# Side-chain changes in an antibody against lactoylglutathione lyase

The starting design is an antibody Fv, modelled against a strand region and neighbouring helices and loops of lactoylglutathione lyase from the pseudomallei group.

Starting design: VH: QVQLVQSGAEVKKPGASVKVSCKASGYTFLESKINWVRQAPGQGLEWMGDIIIEIGDTQYDKKFQGRVTMTRDTSISTAYMELSRLRSDDTAVYYCARDEFSLHVANGMDVWGQGTTVTVSS VL: DIQMTQSPSFLSASVGDRVTITCRASQGVYKLLAWYQQKPEKAPKRLIYAADYLESGVPSRFSGSGSGTEFTLTISSLQPEDFATYYCQQYYKAPYTFGQGTKLEIK

Target: MRLLHTMLRVGDLDRSIKFYTELLGMKLLRRQDYPDGKFTLAFVGYGDERDHTVIELTHNWDTKSYELGTGFGHLALEVEDAYKACEQIKAQGGKVTREAGPMKHGTTVIAFVEDPDGYKIEFIQRNAH

Here is the predicted structure of the unmutated complex.
Amino acid sequence: MRLLHTMLRVGDLDRSIKFYTELLGMKLLRRQDYPDGKFTLAFVGYGDERDHTVIELTHNWDTKSYELGTGFGHLALEVEDAYKACEQIKAQGGKVTREAGPMKHGTTVIAFVEDPDGYKIEFIQRNAH
Amino acid sequence: QVQLVQSGAEVKKPGASVKVSCKASGYTFLESKINWVRQAPGQGLEWMGDIIIEIGDTQYDKKFQGRVTMTRDTSISTAYMELSRLRSDDTAVYYCARDEFSLHVANGMDVWGQGTTVTVSS
Amino acid sequence: DIQMTQSPSFLSASVGDRVTITCRASQGVYKLLAWYQQKPEKAPKRLIYAADYLESGVPSRFSGSGSGTEFTLTISSLQPEDFATYYCQQYYKAPYTFGQGTKLEIK
């Protein structure tokens, strides 16, 4: 078994594609409209879906926002520089919910941001040593 | 090996309908999309619509909405395009083309049928 | 709808020349763009997908580049068999529109 993707329901597909591609450096891998069901799927990720886990962005055409509830935690991304990643998010009007900095009882630098629909994303800085 | 074979040429009068078939072989038909593209004499390529084979879901260019119907019969691996209320400017070669609809393949029409000439004349 | 505009519409060149064909989208399509070659009386043949991925069996003299709204197809050393009409196509959002085509003639 391998994890193929996680799915996030989004209120504005173009907005979400821009966030994951332009701010987070992912590629748009495929996009498909399903008119009979009135939804569109887009797949974003850092590599080929054959051997990389990706994100499925699902846009139901009649839905502009979602209630996320209390059960969703976050997705985690490994980043080269969590401080720079947060600065780029802020510069584009994005929301940083925990500034980049070391974990309370460790040296690993982390940060938390939100995507355009409020899905939490943890940045975990790569140790390039 | 991967093939799309289309039905033969058609001559029609204005107001009639035409139904073009596209038989697939050499791959898993259910794991594809079939596009229909036409080309009028001396003109460029014009996308008409597509059908997701597994579920039968269709999209049409608004230019053909209301006149075109795309269907498939999965038991014989065949897609169909029917164009109604034909006009002389519907004279064209009509192509079916496979879009490989899989996890790792970017979309695009990688395999094309040979084309079906439809002539609309009075 | 996304309009695709190719430039030039017509091109005459000699064997061995480097040829560049451009394609402009009226809005961004990321890298969801393909290039096709069509010879007279034949169905189109895909050369490149995802803007810069060369199709298996296509000669390495063909290459693609670009992202967003601006794309190029390059033939590094034109051969006699490259006489054809070339089309770009975006497959980002339906209708999946083609460029108007570039007819390449060999001198």
């Amino acid at each position: 078994m391998r994890l193929l993707h996680t799915m996030l329901r989004v209120g504005d597909l173009d907005r979400s594609i821009k966030f994951y591609t332009e701010l987070l450096g992912m590629k748009l891998l495929r996009r498909q409209d399903y008119p009979d069901g009135k939804f569109t799927l887009a797949f974003v990720g850092y590599g080929d879906e054959r051997d990389h886990t990706v994100i499925e962005l699902t846009h139901n055409w009649d839905t502009k926002s979602y209630e996320l509830g209390t059960g969703f935690g976050h997705l985690a991304l490994e980043v080269e520089d969590a401080y720079k990643a947060c600065e780029q998010i802020k510069a584009q009007g994005g929301k940083v919910t925990r500034e980049a900095g070391p974990m309370k009882h460790g040296t690993t630098v982390i940060a938390f941001v939100e995507d355009p629909d409020g899905y939490k994303i943890e940045f975990i800085q790569r140790n390039a040593h | 090996q991967v093939q799309l074979v289309q039905s033969g040429a058609e001559v029609k009068k204005p107001g009639a309908s035409v139904k073009v078939s596209c038989k697939a072989s050499g791959y898993t038909f259910l794991e594809s999309k079939i596009n229909w593209v036409r080309q009028a004499p001396g003109q460029g390529l014009e996308w008409m619509g597509d059908i997701i084979i597994e579920i039968g879901d269709t999209q049409y260019d608004k230019k053909f909405q209301g006149r075109v119907t795309m269907t498939r019969d999965t038991s014989i691996s065949t897609a169909y395009m029917e164009l109604s209320r034909l006009r002389s400017d519907d004279t064209a070669v009509y192509y079916c083309a496979r879009d490989e609809f899989s996890l790792h393949v970017a979309n695009g029409m990688d395999v094309w049928g040979q084309g079906t000439t439809v002539t609309v004349s009075s | 709808d996304i309009q695709m505009t190719q430039s030039p519409s017509f091109l005459s060149a000699s064997v061995g020349d480097r040829v560049t064909i451009t394609c402009r989208a009226s809005q961004g399509v990321y890298k969801l763009l393909a290039w096709y070659q069509q010879k007279p009386e034949k169905a189109p043949k895909r050369l490149i997908y995802a803007a810069d991925y060369l199709e298996s069996g296509v000669p390495s003299r063909f290459s693609g580049s670009g992202s967003g709204t601006e794309f190029t197809l390059t033939i590094s050393s034109l051969q006699p068999e490259d006489f054809a009409t070339y089309y770009c196509q975006q497959y980002y959002k339906a209708p999946y529109t083609f460029g108007q085509g570039t007819k390449l003639e060999i001198k």

Numbering is sequential along the heavy chain (HC), light chain (LC) and target. HC K33, I52, I55, D57, Q59 and F101 gather around the target stretch from Q32 to D36, while HC H104 reaches target R50. LC Y30, L32 and Y92 surround target L28. All structures and binding changes here are computational predictions, not observations.

## 1. HC G56L and LC Y92K

What happens when HC G56L is combined with LC Y92K?

Result: The pair is predicted to be strongly deleterious, and the variant cannot be placed reliably. LC Y92 hydrogen-bonds to target D14 and rests against L28 and R31, a role lysine may fill poorly. HC G56 has no stable contact, but replacing glycine could strain its loop, so either change may be responsible.

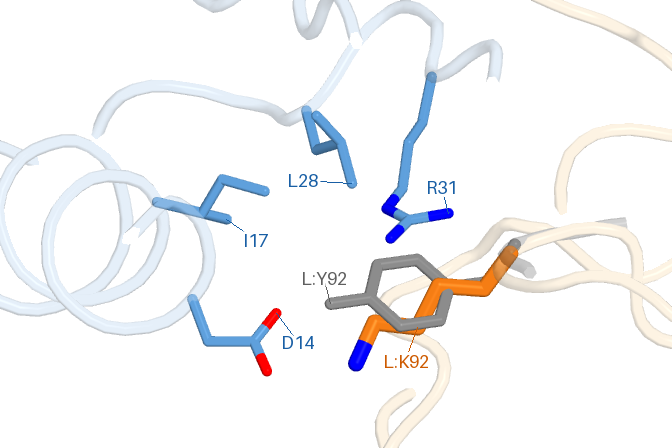
LC Y92K overlaid on the earlier pose, with the old side chain gray, the new one orange and target D14, I17, L28 and R31 blue. Only one of the repeated predictions is pictured each time, with dashes for its possible hydrogen bonds; the discussion ignores those that don't recur across predictions.

## 2. LC Y30Q

How does LC Y30Q fare?

Result: The modelled interaction gets much weaker, with no dependable binding orientation. The tyrosine lies against target I17, T21 and L28, a largely nonpolar patch that the smaller, polar glutamine probably covers poorly.

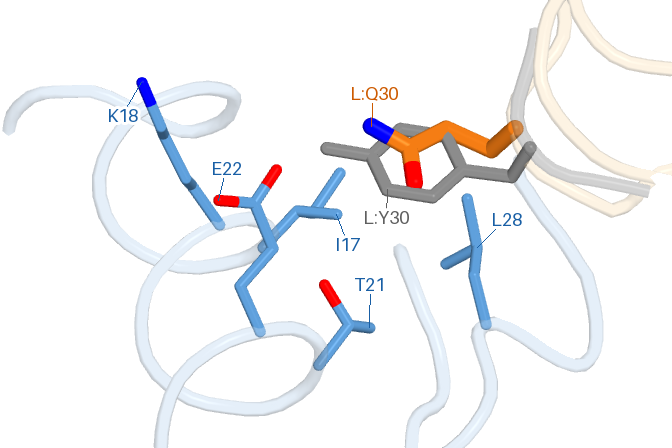
LC Y30Q with target I17, T21 and L28.

## 3. LC L32Y

What does LC L32Y do?

Result: It is predicted to be highly deleterious. The leucine sits against target L28, and a ring may be too bulky there, although the variant's placement is too uncertain to show this.

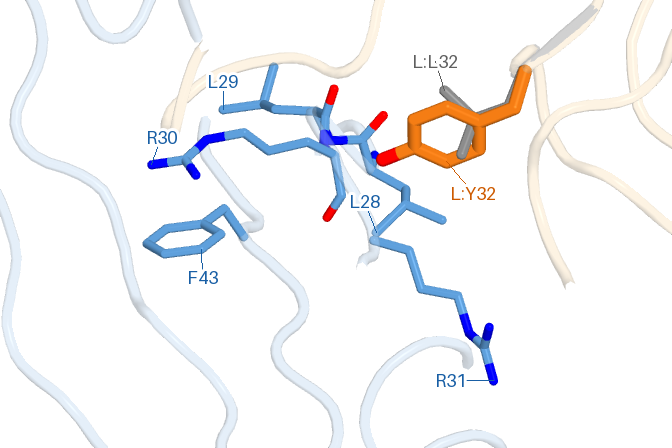
LC L32Y overlaid on the earlier pose, with target L28 to R31.

## 4. HC D57M

How does HC D57M affect binding?

Result: The modelled interaction gets stronger, making this the best design so far. The aspartate sits close to another negative charge, target D36. Methionine lies along target Y34, P35 and D36, probably replacing repulsion with useful packing. LC Y30 loses its contact with target T21.

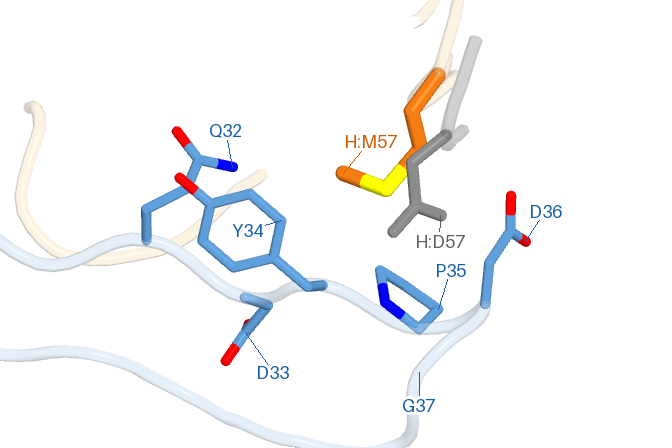
HC D57M with target Y34, P35 and D36.

## 5. HC Q59I and HC V105T

What follows from adding HC Q59I and V105T?

Result: The pair is predicted to be beneficial, and both changes are kept. HC Q59 only grazes target Q32 and D33, whereas isoleucine settles against D33 and P35. HC V105 contacts target R50, while threonine merely brushes R30 and E49. Nonpolar packing on the proline is a plausible explanation, but neither change is tested alone.

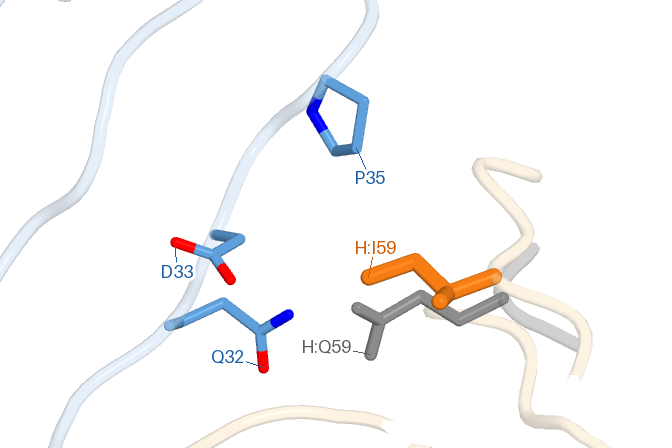
HC Q59I with target Q32, D33 and P35.

## 6. HC F101N and HC H104Y

How do HC F101N and H104Y perform together?

Result: They are predicted to be neutral and are not kept. Asparagine gives up the phenylalanine's contact with target Q32, while tyrosine retains the histidine's contact with target R50 and adds E49. The effects may cancel, or both may be small.

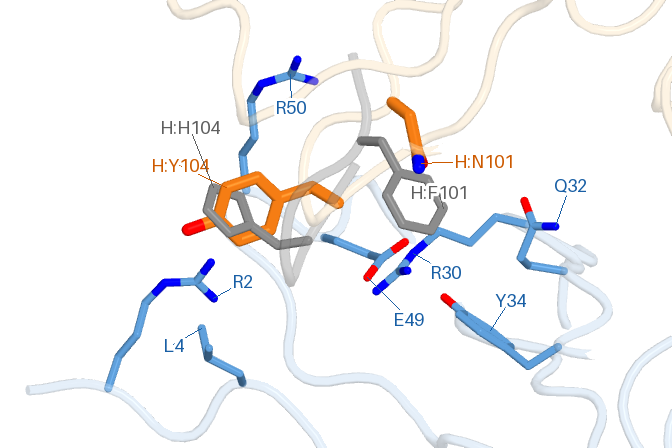
HC F101N and H104Y with target Q32, E49 and R50.

## 7. HC L103S and LC Y30R

What is the effect of HC L103S with LC Y30R?

Result: The modelled interaction becomes far weaker, and no convincing arrangement emerges. HC L103 makes a backbone hydrogen bond to target R30, which serine could in principle preserve. Removing the LC Y30 ring from target I17 and L28 seems the likelier cause, given variant 2, but the two changes are not separated.

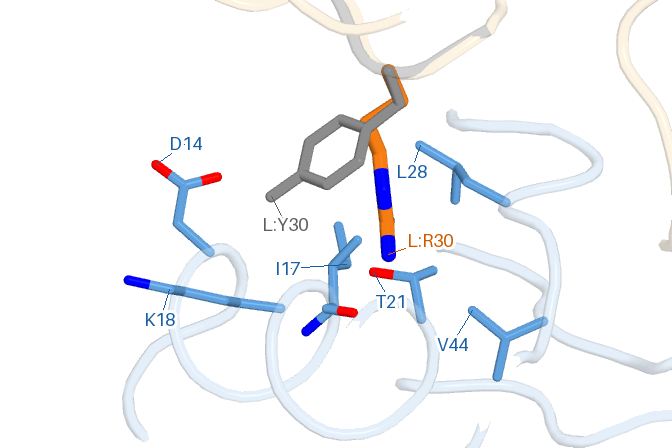
LC Y30R overlaid on the earlier pose, with target D14, I17 and L28.

## 8. HC H104R

Does HC H104R make a difference?

Result: The change is predicted to be neutral, so histidine stays. Its ring rests on target R50, whereas arginine only skims target L4, R30, E49 and R50. The ring's contact apparently contributes little.

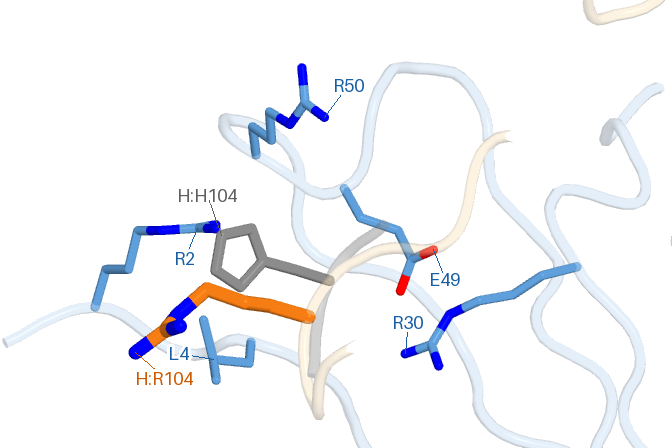
HC H104R with target L4, R30, E49 and R50.

## 9. HC L103R

How does HC L103R compare with the best design so far?

Result: It is predicted to be beneficial and is carried forward. The backbone hydrogen bond to target R30 remains, and arginine also reaches target L4. With no salt bridge evident, its length may matter more than its charge.

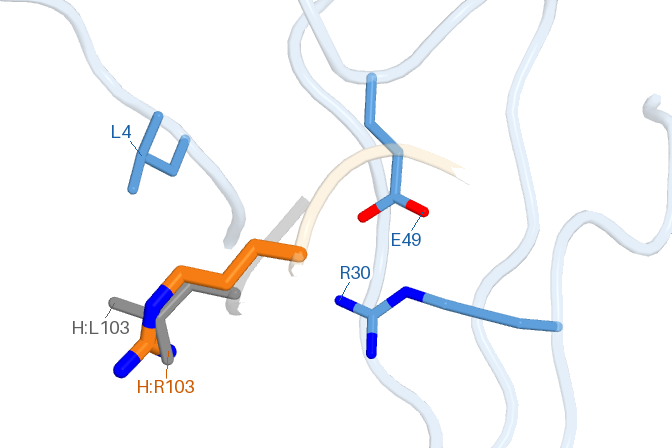
HC L103R with target L4, R30 and E49.

## 10. HC H104R

With HC R103 in place, what does HC H104R do?

Result: The modelled interaction stays about the same, and the change is dropped. Like histidine, arginine lies against target R50, but it brings two positive charges together, possibly offsetting any packing gain.

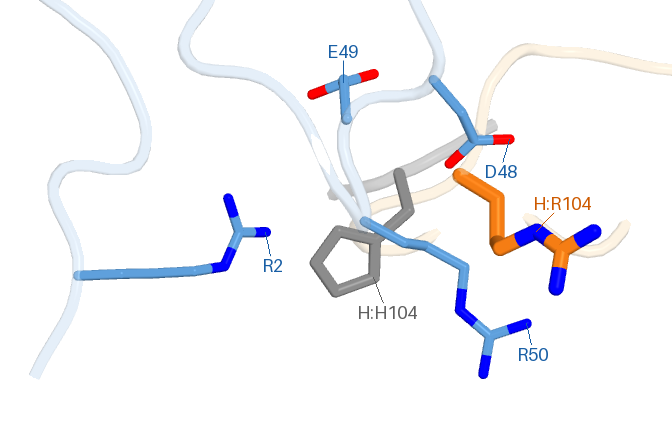
HC H104R with target D48, E49 and R50.

## 11. HC N107E

What comes of HC N107E?

Result: The predicted effect is neutral, and the change is not adopted. Asparagine has no lasting target contact, while glutamate forms a salt bridge with target R50. HC T105 also gains contact with target L29, and HC A106 a backbone hydrogen bond to it. Repulsion from nearby target D48 may cancel these gains.

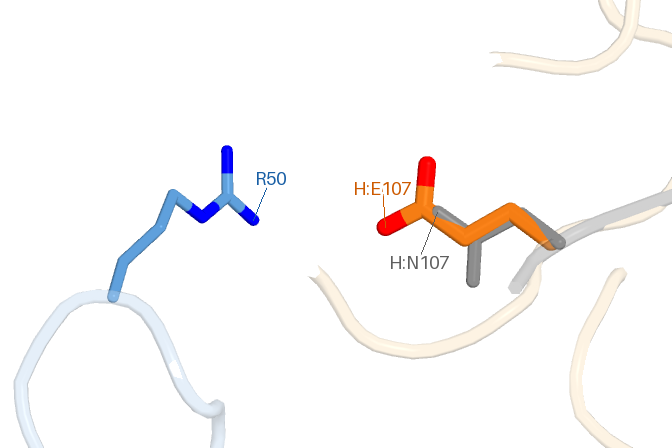
HC N107E with target R50.

## 12. LC Y96F

Does removing a hydroxyl through LC Y96F matter?

Result: It is predicted to be neutral, and tyrosine is retained. Tyrosine only brushes target R31 and Q32, and phenylalanine makes no consistent contact, so there seems little to lose.

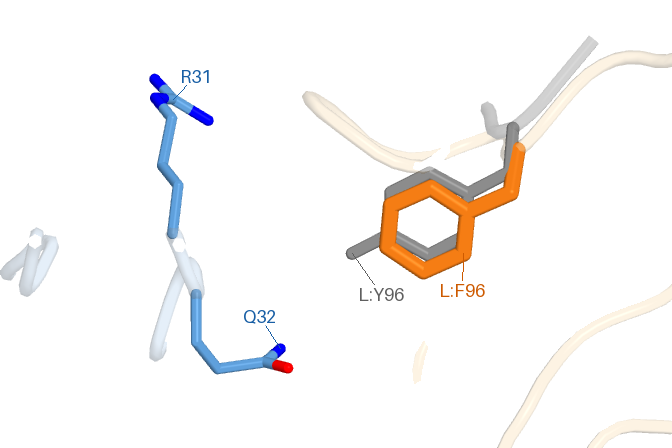
LC Y96F with target R31 and Q32.

## 13. HC H104R and LC E55Q

What if HC H104R is paired with LC E55Q?

Result: The modelled interaction is essentially unchanged, and neither is kept. Arginine adds a backbone hydrogen bond to target R30, and HC T105 and A106 engage target L29, but arginine's closeness to target R50 may again carry a cost. LC position 55 has no stable target contact with either side chain.

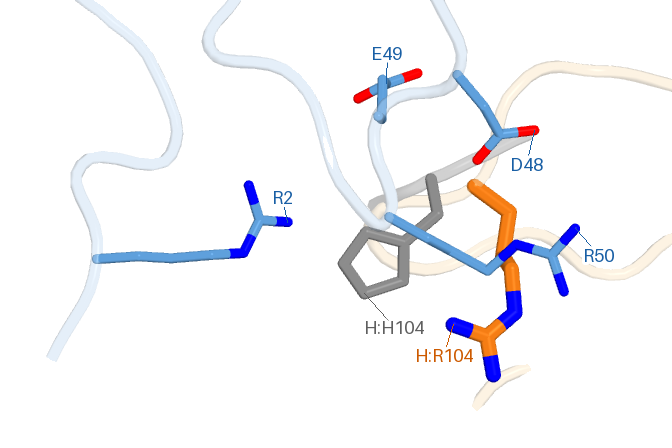
HC H104R with target R2, D48, E49 and R50.

## 14. LC D52Y

How does the design respond to LC D52Y?

Result: The modelled interaction gets weaker, so aspartate stays. Neither residue makes a persistent target contact, and the contacts do not explain the loss.

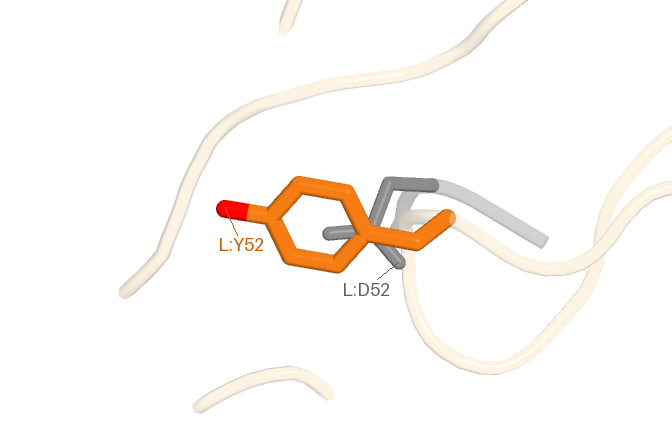
LC D52Y, with no target residue close enough to draw.

## 15. LC L32W

What does LC L32W do to binding?

Result: It is predicted to be strongly deleterious and is discarded. Leucine contacts target L28, whereas tryptophan spreads across L28 to R31 and hydrogen-bonds to the L28 backbone. However, HC I52 loses contact with target Y34. As with tyrosine here, extra bulk may disturb the overall fit.

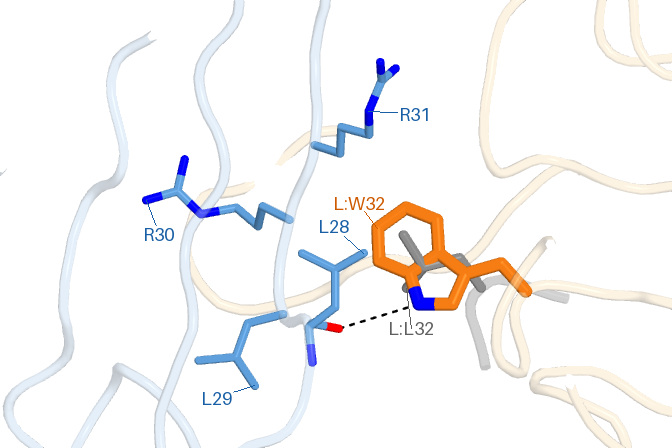
LC L32W with target L28, L29, R30 and R31.

## 16. HC I55L

Does moving a side-chain branch through HC I55L matter?

Result: The change is predicted to be neutral and is left out. Both isomers rest against target Y34, suggesting that either shape suits it. HC H104 loses its contact with target R50 at no evident cost.

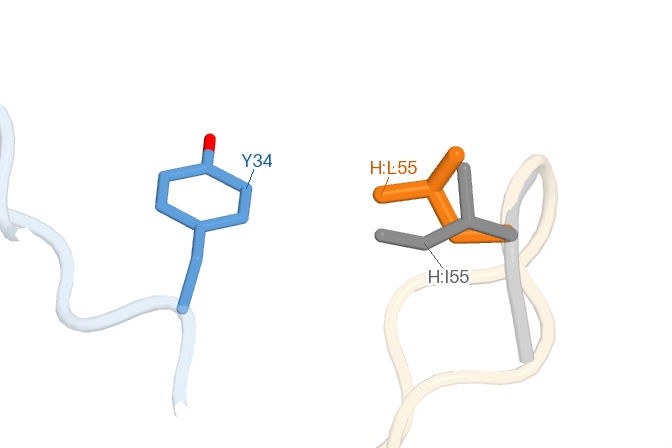
HC I55L with target Y34.

## The resulting design

The best design overall is variant 9, carrying HC D57M, Q59I, L103R and V105T. Its modelled interaction is much stronger than the starting design's, and its interface is predicted with moderate confidence.

Final design: VH: QVQLVQSGAEVKKPGASVKVSCKASGYTFLESKINWVRQAPGQGLEWMGDIIIEIGMTIYDKKFQGRVTMTRDTSISTAYMELSRLRSDDTAVYYCARDEFSRHTANGMDVWGQGTTVTVSS VL: DIQMTQSPSFLSASVGDRVTITCRASQGVYKLLAWYQQKPEKAPKRLIYAADYLESGVPSRFSGSGSGTEFTLTISSLQPEDFATYYCQQYYKAPYTFGQGTKLEIK

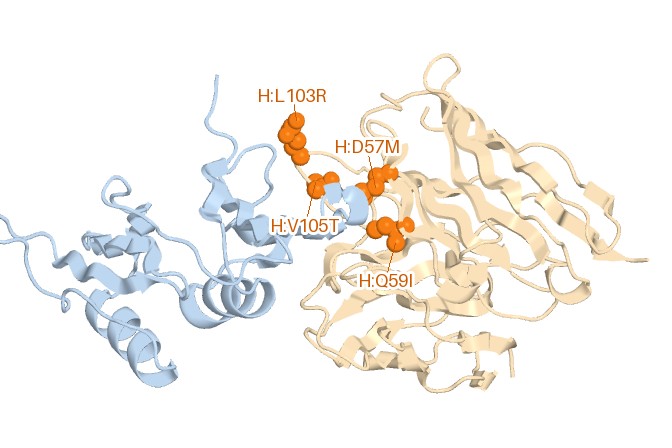
The final complex, with the target pale blue, the binder pale orange and side chains that differ from the start as orange spheres.

## What this target wants from a binder

Around target L28, the predictions favor keeping an aromatic LC Y30 and a compact, nonpolar LC L32. LC Y92 probably belongs with them, although it is changed only in a pair.

Along target Q32 to D36, they favor nonpolar side chains: methionine at HC 57, isoleucine or leucine at HC 55, and isoleucine at HC 59, introduced together with HC T105. HC K33 and I52 also contact this stretch but are untested. At HC 103, a long arginine is favored, reaching target L4 while keeping the backbone hydrogen bond to target R30.

The predictions argue against large rings at LC 32, glutamine and probably arginine at LC 30, tyrosine at LC 52, and a negative charge beside target D36. Extra contacts around target R50 bring no predicted gain, so overall fit appears to matter more than simply touching more of the target.